# Tuning a nanobody against a HIT family protein

The target was a HIT (histidine triad) family protein from Campylobacterales. The site consisted mostly of loops, covering target F67–V71 and much of F87–D99, plus H75 and H77 on a strand.

Target sequence: MIFEDEFIKIELENSEIPWVKIFTKKEYKELSDCDESTRKRLFEAAFIVEKTMLEFYNPDKINWASFANYVPKVHIHIQARFKDDSFFPESMWGVRQRDGAKRELEIDKYIKFLKEKLY

Starting nanobody (VHH): EVQLVESGGGLVQPGGSLTLSCAASGSKYILDIMAWYRQAPGKKRELVAGIFIDGRVQYMDSVKGRFTISRDNAKNSVYLQMNSLRAEDTAVYYCAAQLILDDVLRLYWGQGTLVTVSS

Computed backbone of the complex, before any changes:
Amino acid sequence: MIFEDEFIKIELENSEIPWVKIFTKKEYKELSDCDESTRKRLFEAAFIVEKTMLEFYNPDKINWASFANYVPKVHIHIQARFKDDSFFPESMWGVRQRDGAKRELEIDKYIKFLKEKLY
Amino acid sequence: EVQLVESGGGLVQPGGSLTLSCAASGSKYILDIMAWYRQAPGKKRELVAGIFIDGRVQYMDSVKGRFTISRDNAKNSVYLQMNSLRAEDTAVYYCAAQLILDDVLRLYWGQGTLVTVSS
């Protein structure tokens, strides 16, 4: 866990790309089940993650995904995608396309940058 | 611990056929995606064909109509039927498998089997 407030928790996924997961603190089955305060904060945080990833990594694309088929609790994946990552243009859950470019993500510096924007 | 063992490589004349096989052991789950990659001398490893647990397939353009991927979910095995082989199909062929657990993709590789297409 890298951030927590009254409504959300944010976790880092260990990956070749920058990849963050945003959970609601209360458990909801579907996004539409969230109370308004939780839904507002969840999407606010998701946009902040997207904007900070764009600024810090200059990726080719940001991907958002909400599945929760294995862990049936609302959460949103936010990923910074590159044309030379291992999976592009497929999702990170699709068929691996190539041996992707190796990147130094400087993840600790990114997390510090992200946290400054979440307050 | 998932282990992949390929077989079926060898020397074949142009226009000939080979069947590659790969068996996965050490998984209590049916693998979500199984695939074949190849690496020709001096080239990057590239996806040849992939097959999902439900049987959907992907092929690289140059092998469509000549290669057929199939799988046996009960055995966690994948096969590549290679017909009308050409010199440019010469490569080390790698079996790969992808398993999705808790929204995390795990990737496993075999050691490779050499296919040589030569007169």

Every structure here, and the effect of every swap, was inferred from computational predictions rather than measured. Numbering is sequential along each chain, with no antibody scheme applied.

## CDR3 and the neighboring framework

The L107→Y variant was predicted to bind less tightly than the starting design. In CDR3, L107 had rested against target R96, whereas the tyrosine mutant could not be placed with confidence. The larger, rigid ring may have fitted poorly, and leucine stayed.

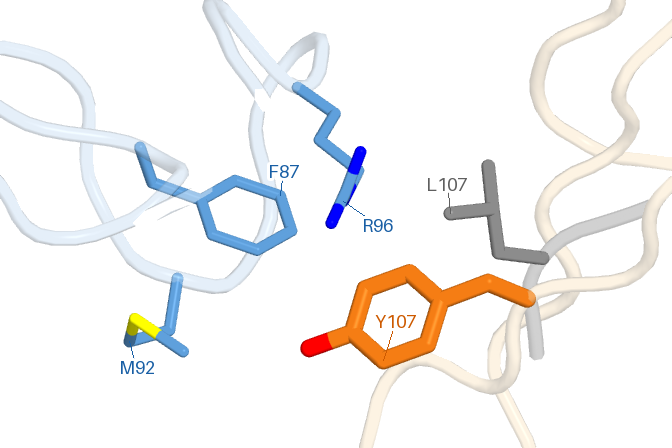
L107→Y near target F87, M92 and R96, with the old side chain gray, the new one orange and target residues blue. Dashes in these pictures mark polar contacts in a single prediction; a bond that most other predictions lack is treated as absent in the text.

The binder with D103→E was expected to bind far more avidly than the start, and became the running best. This CDR3 aspartate had hydrogen-bonded to target H75 and, through its own backbone, to target W93. Glutamate kept both bonds, added others to target H77 and the A68 backbone, and packed against target F67 and H77. One extra methylene apparently brought more partners within the carboxylate's reach, outweighing lost packing between binder I100 and target Y70.

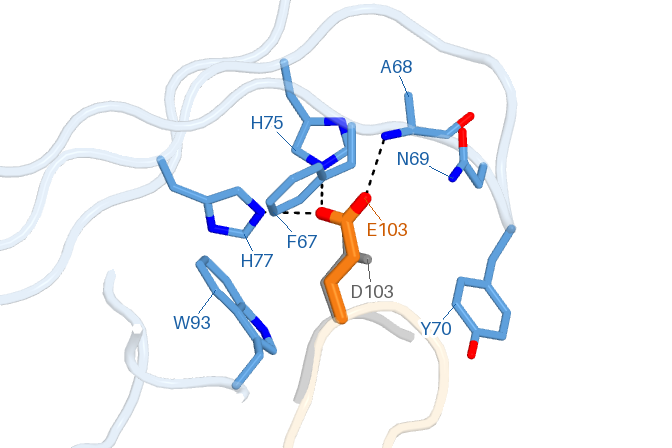
D103→E among target F67, A68, H75, H77 and W93.

The binder bearing Q58→S fell far below the running best in the predictions. Framework Q58 had lain against target V95 and hydrogen-bonded to target Q97. Serine, although also polar, made no lasting contact and was probably too short to span the gap. Glutamine stayed.

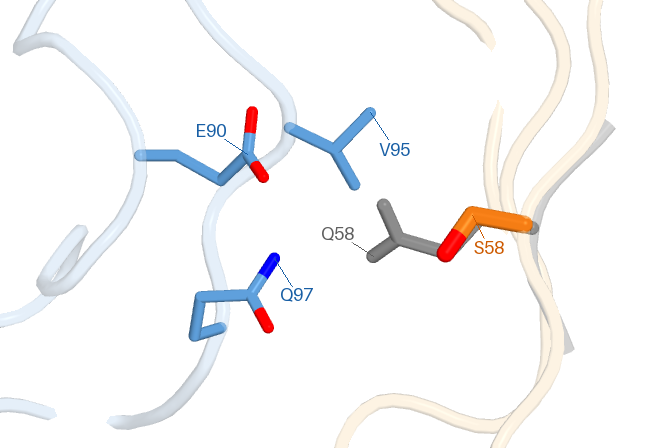
Q58→S beside target E90, V95 and Q97.

The L105→I variant was predicted to bind less tightly than the running best and was dropped. The CDR3 leucine had touched target F87 and W93, while isoleucine kept W93 but traded F87 for target W19 and M92. Branching nearer the backbone seemed to redirect the side chain, suggesting that shape mattered as well as hydrophobicity.

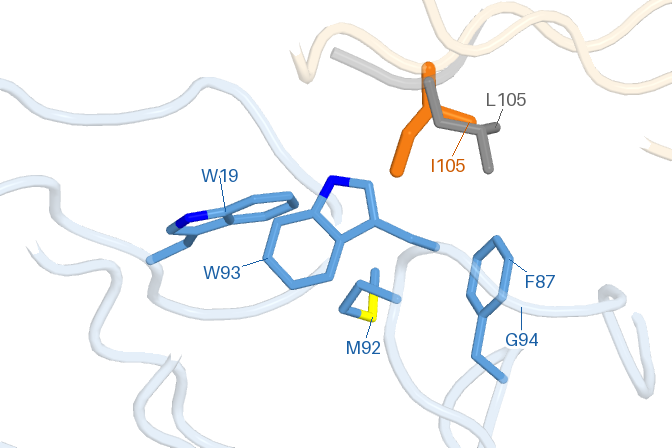
L105→I with target W19, F87, M92 and W93.

## Around target G94–R96 and the histidines

The binder with I33→N was expected to bind far less avidly than the running best. I33, in CDR1, had covered target G94 and V95, and the mutant had no reliable modelled pose. A polar amide was probably a poor match for that nonpolar patch, and isoleucine remained.

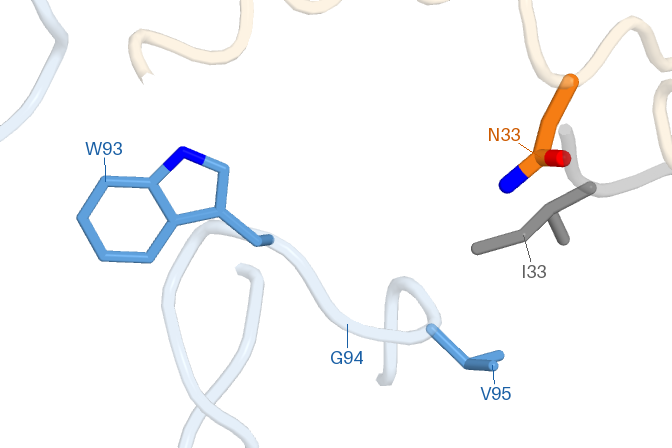
I33→N next to target W93, G94 and V95.

The binder bearing Q98→S performed about like the running best in the model and was not carried forward. Q98, in CDR3, had hydrogen-bonded to the backbone of target G94 and R96, while serine held no steady contact. Those bonds looked useful, and the contacts did not explain why losing them made so little difference.

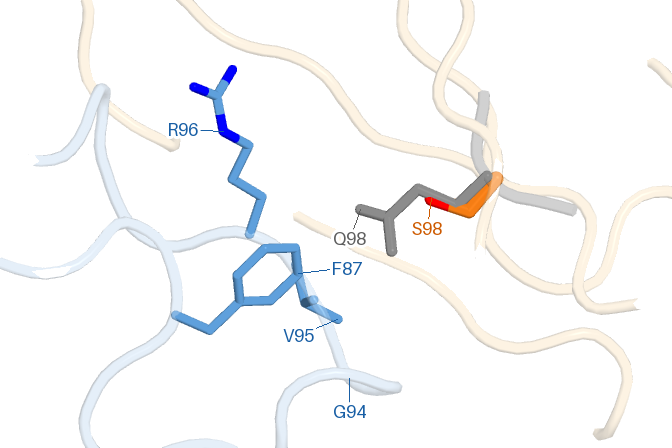
Q98→S near target F87, G94, V95 and R96.

The E103→I variant was predicted to bind far less tightly than the running best, so glutamate stayed. The swap removed the carboxylate that had bonded to target H75, H77 and the A68 backbone, and left the binding pose uncertain. Taken with the aspartate result, this suggested a need for both reach and hydrogen-bond acceptors.

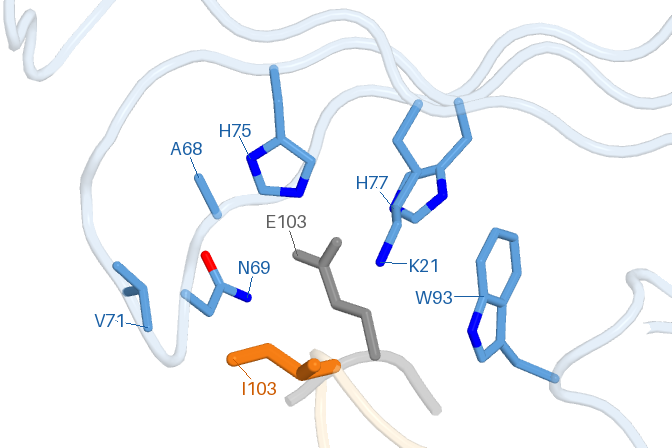
E103→I laid onto the earlier design's pose, with target A68, H75, H77 and W93.

The binder with L107→E was expected to bind more avidly, and became the running best with E103 retained. Where leucine had simply leaned on target R96, glutamate formed a salt bridge with it. A flexible, negatively charged side chain appeared to suit that arginine better than either leucine or the bulkier tyrosine.

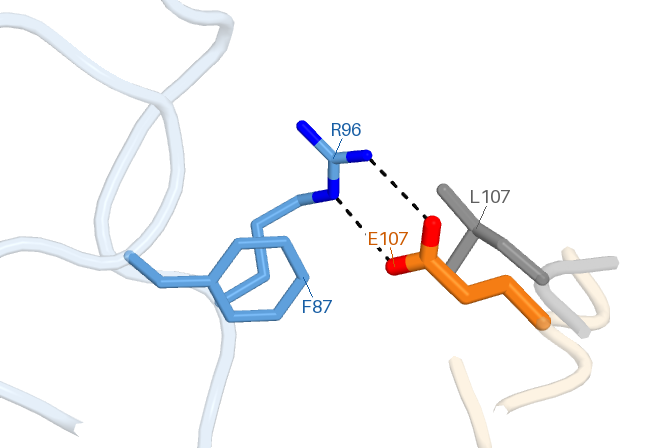
L107→E alongside target F87 and R96.

## CDR1 and CDR3

The binder bearing I30→T roughly matched the running best in the predictions. Neither residue at this CDR1 position touched the target consistently, which probably explained why the change in size and polarity mattered little. I30 was kept.

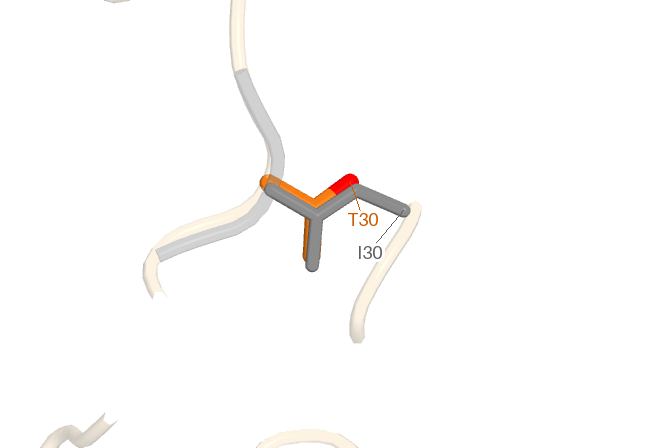
I30→T, with no target residue close enough to draw.

The L101→V variant was predicted to bind about as well as the running best. Both side chains at this CDR3 position only grazed target Y70, so there was presumably little packing to lose by shortening it. Leucine stayed.

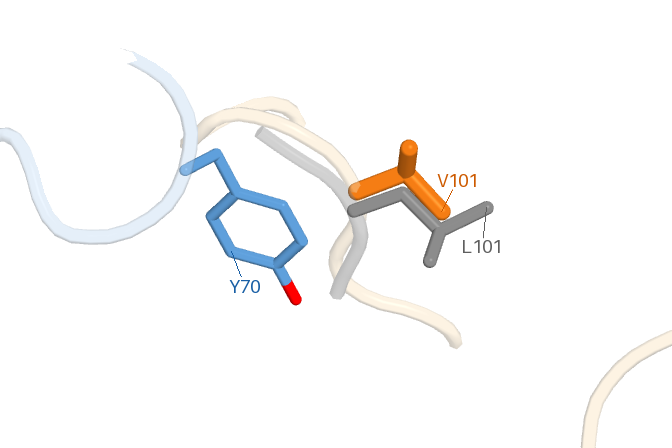
L101→V near target Y70.

The binder with Q98→I was expected to bind far less avidly than the running best and was discarded. Isoleucine gave up the hydrogen bonds to the target backbone and merely brushed target G94, V95 and R96. Binder W109 also lost its packing against target R96, and the like-charged binder R45 ended up near that arginine. Since serine had been tolerated without the bonds, the likelier problem was a branched, nonpolar side chain disturbing its surroundings.

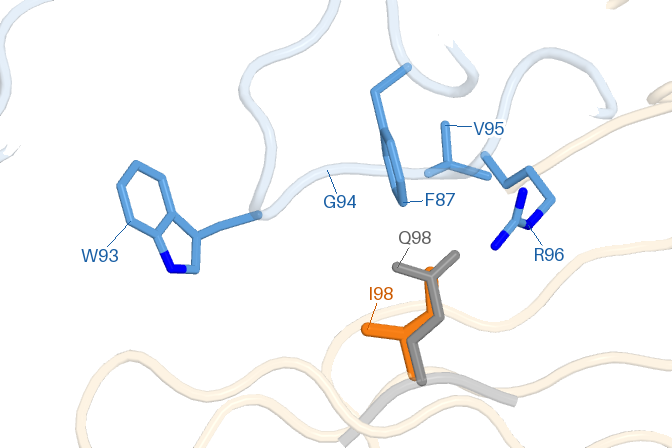
Q98→I with target F87, W93, G94, V95 and R96.

The binder bearing D102→P underperformed the running best by a wide predicted margin and was set aside. In CDR3, D102 had only skimmed target Y70 and V71, and proline packed against Y70. However, binder E103 lost its packing against target F67 and its bond to the A68 backbone, while binder Q58 came away from target V95. Proline's constrained backbone may have bent the loop at its neighbor's expense.

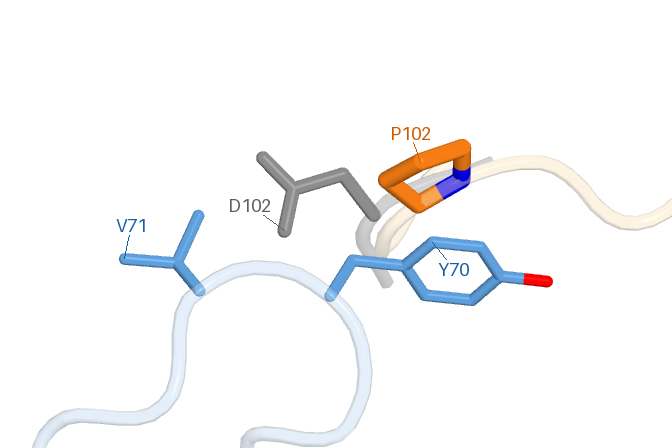
D102→P beside target Y70 and V71.

The I33→Y variant was predicted to bind far less tightly than the running best, so I33 stayed. Tyrosine touched target V95 but no longer G94. Binder L47 and Q58 lost their packing against target V95, as did binder Y37 against target R96. New contacts from binder I100 to target Y70, and from binder E103 to target A68 and N69, did not compensate. The large ring may have pushed the framework away from the target loop.

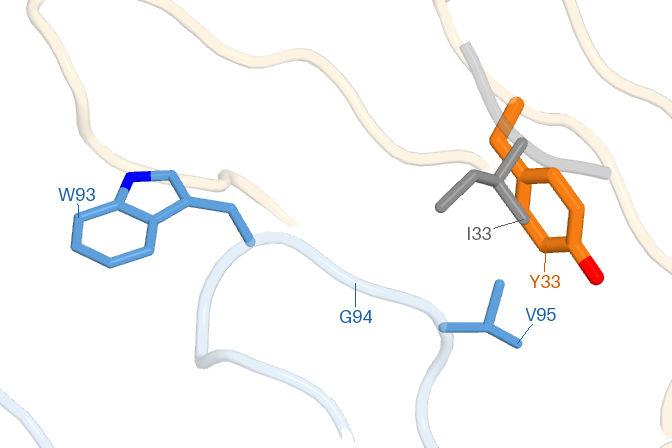
I33→Y next to target W93, G94 and V95.

The binder with D102→F was expected to bind about as avidly as the running best, and aspartate was retained. Phenylalanine turned glancing contacts with target Y70 and V71 into real packing, without clear benefit. Tolerance of so different a side chain supported the idea that proline's trouble lay in the backbone.

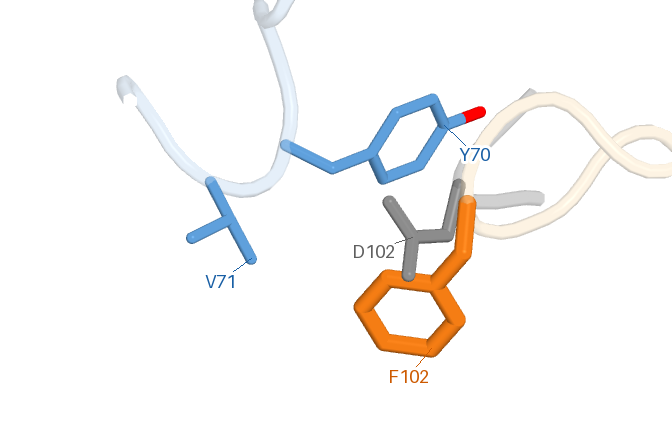
D102→F beside target Y70 and V71.

## CDR2 near target E90 and V95

The binder bearing F52→R outperformed the running best in the predictions and replaced it. This CDR2 phenylalanine had packed against target V95, whereas arginine formed a salt bridge with target E90. Complementing the nearby negative charge appeared to be worth more than the hydrophobic contact.

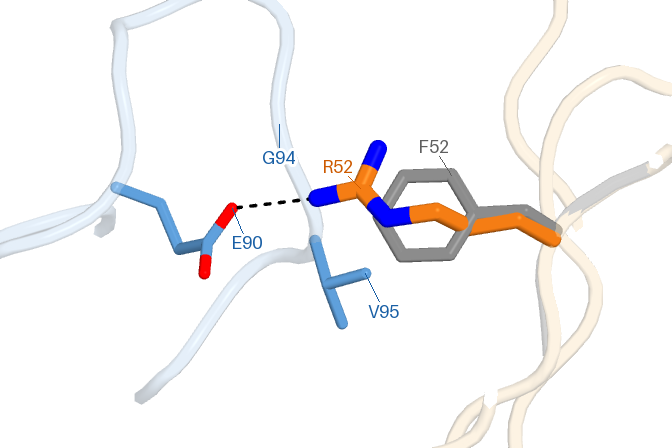
F52→R with target E90, G94 and V95.

The R52→K variant was predicted to bind about as well as the running best, and arginine stayed. Lysine made only slight contact with target E90 and V95, without the salt bridge. A positive charge near E90 may therefore have mattered more than a precise pairing.

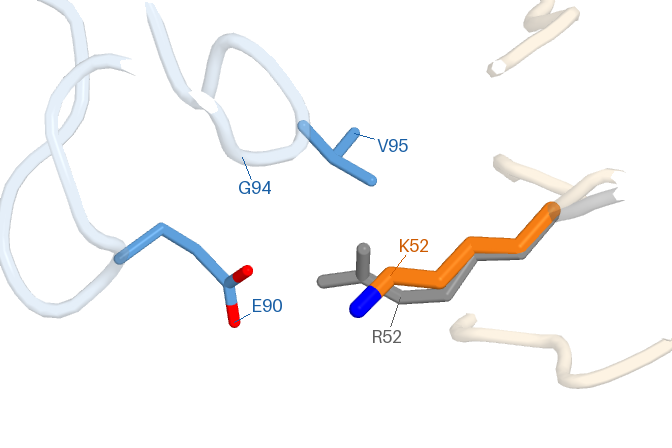
R52→K with target E90, G94 and V95.

## The whole interface

The best design of the series carried F52→R, D103→E and L107→E. It ranked far above the start, with a confidently predicted interface.

Final sequence: EVQLVESGGGLVQPGGSLTLSCAASGSKYILDIMAWYRQAPGKKRELVAGIRIDGRVQYMDSVKGRFTISRDNAKNSVYLQMNSLRAEDTAVYYCAAQLILDEVLREYWGQGTLVTVSS

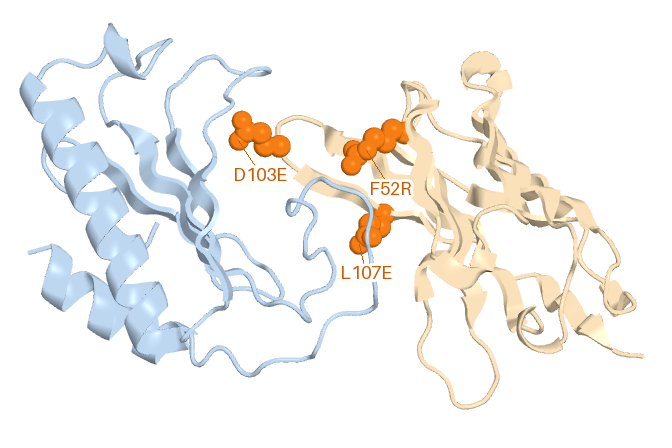
The final complex, with the target pale blue, the binder pale orange and the side chains that differ from the start as orange spheres.

The predictions favored a binder with glutamate at 103, long enough to reach target H75, H77 and the A68 backbone. They also favored complementary charges: an acid at binder 107 facing target R96, and arginine or lysine at binder 52 near target E90. Among the residues tried, the preferred packing came from binder I33 on target G94 and V95, binder L105 on target F87, and the long, polar binder Q58 spanning target V95 and Q97. Binder Y37, R45, L47, I100 and W109 also made contacts but were never varied.

On the binder, the swaps to avoid were asparagine or tyrosine at 33, serine at 58, isoleucine at 98, 103 or 105, proline at 102, and tyrosine at 107. Threonine at 30, serine at 98, valine at 101 and phenylalanine at 102 were tolerated, but brought no predicted gain.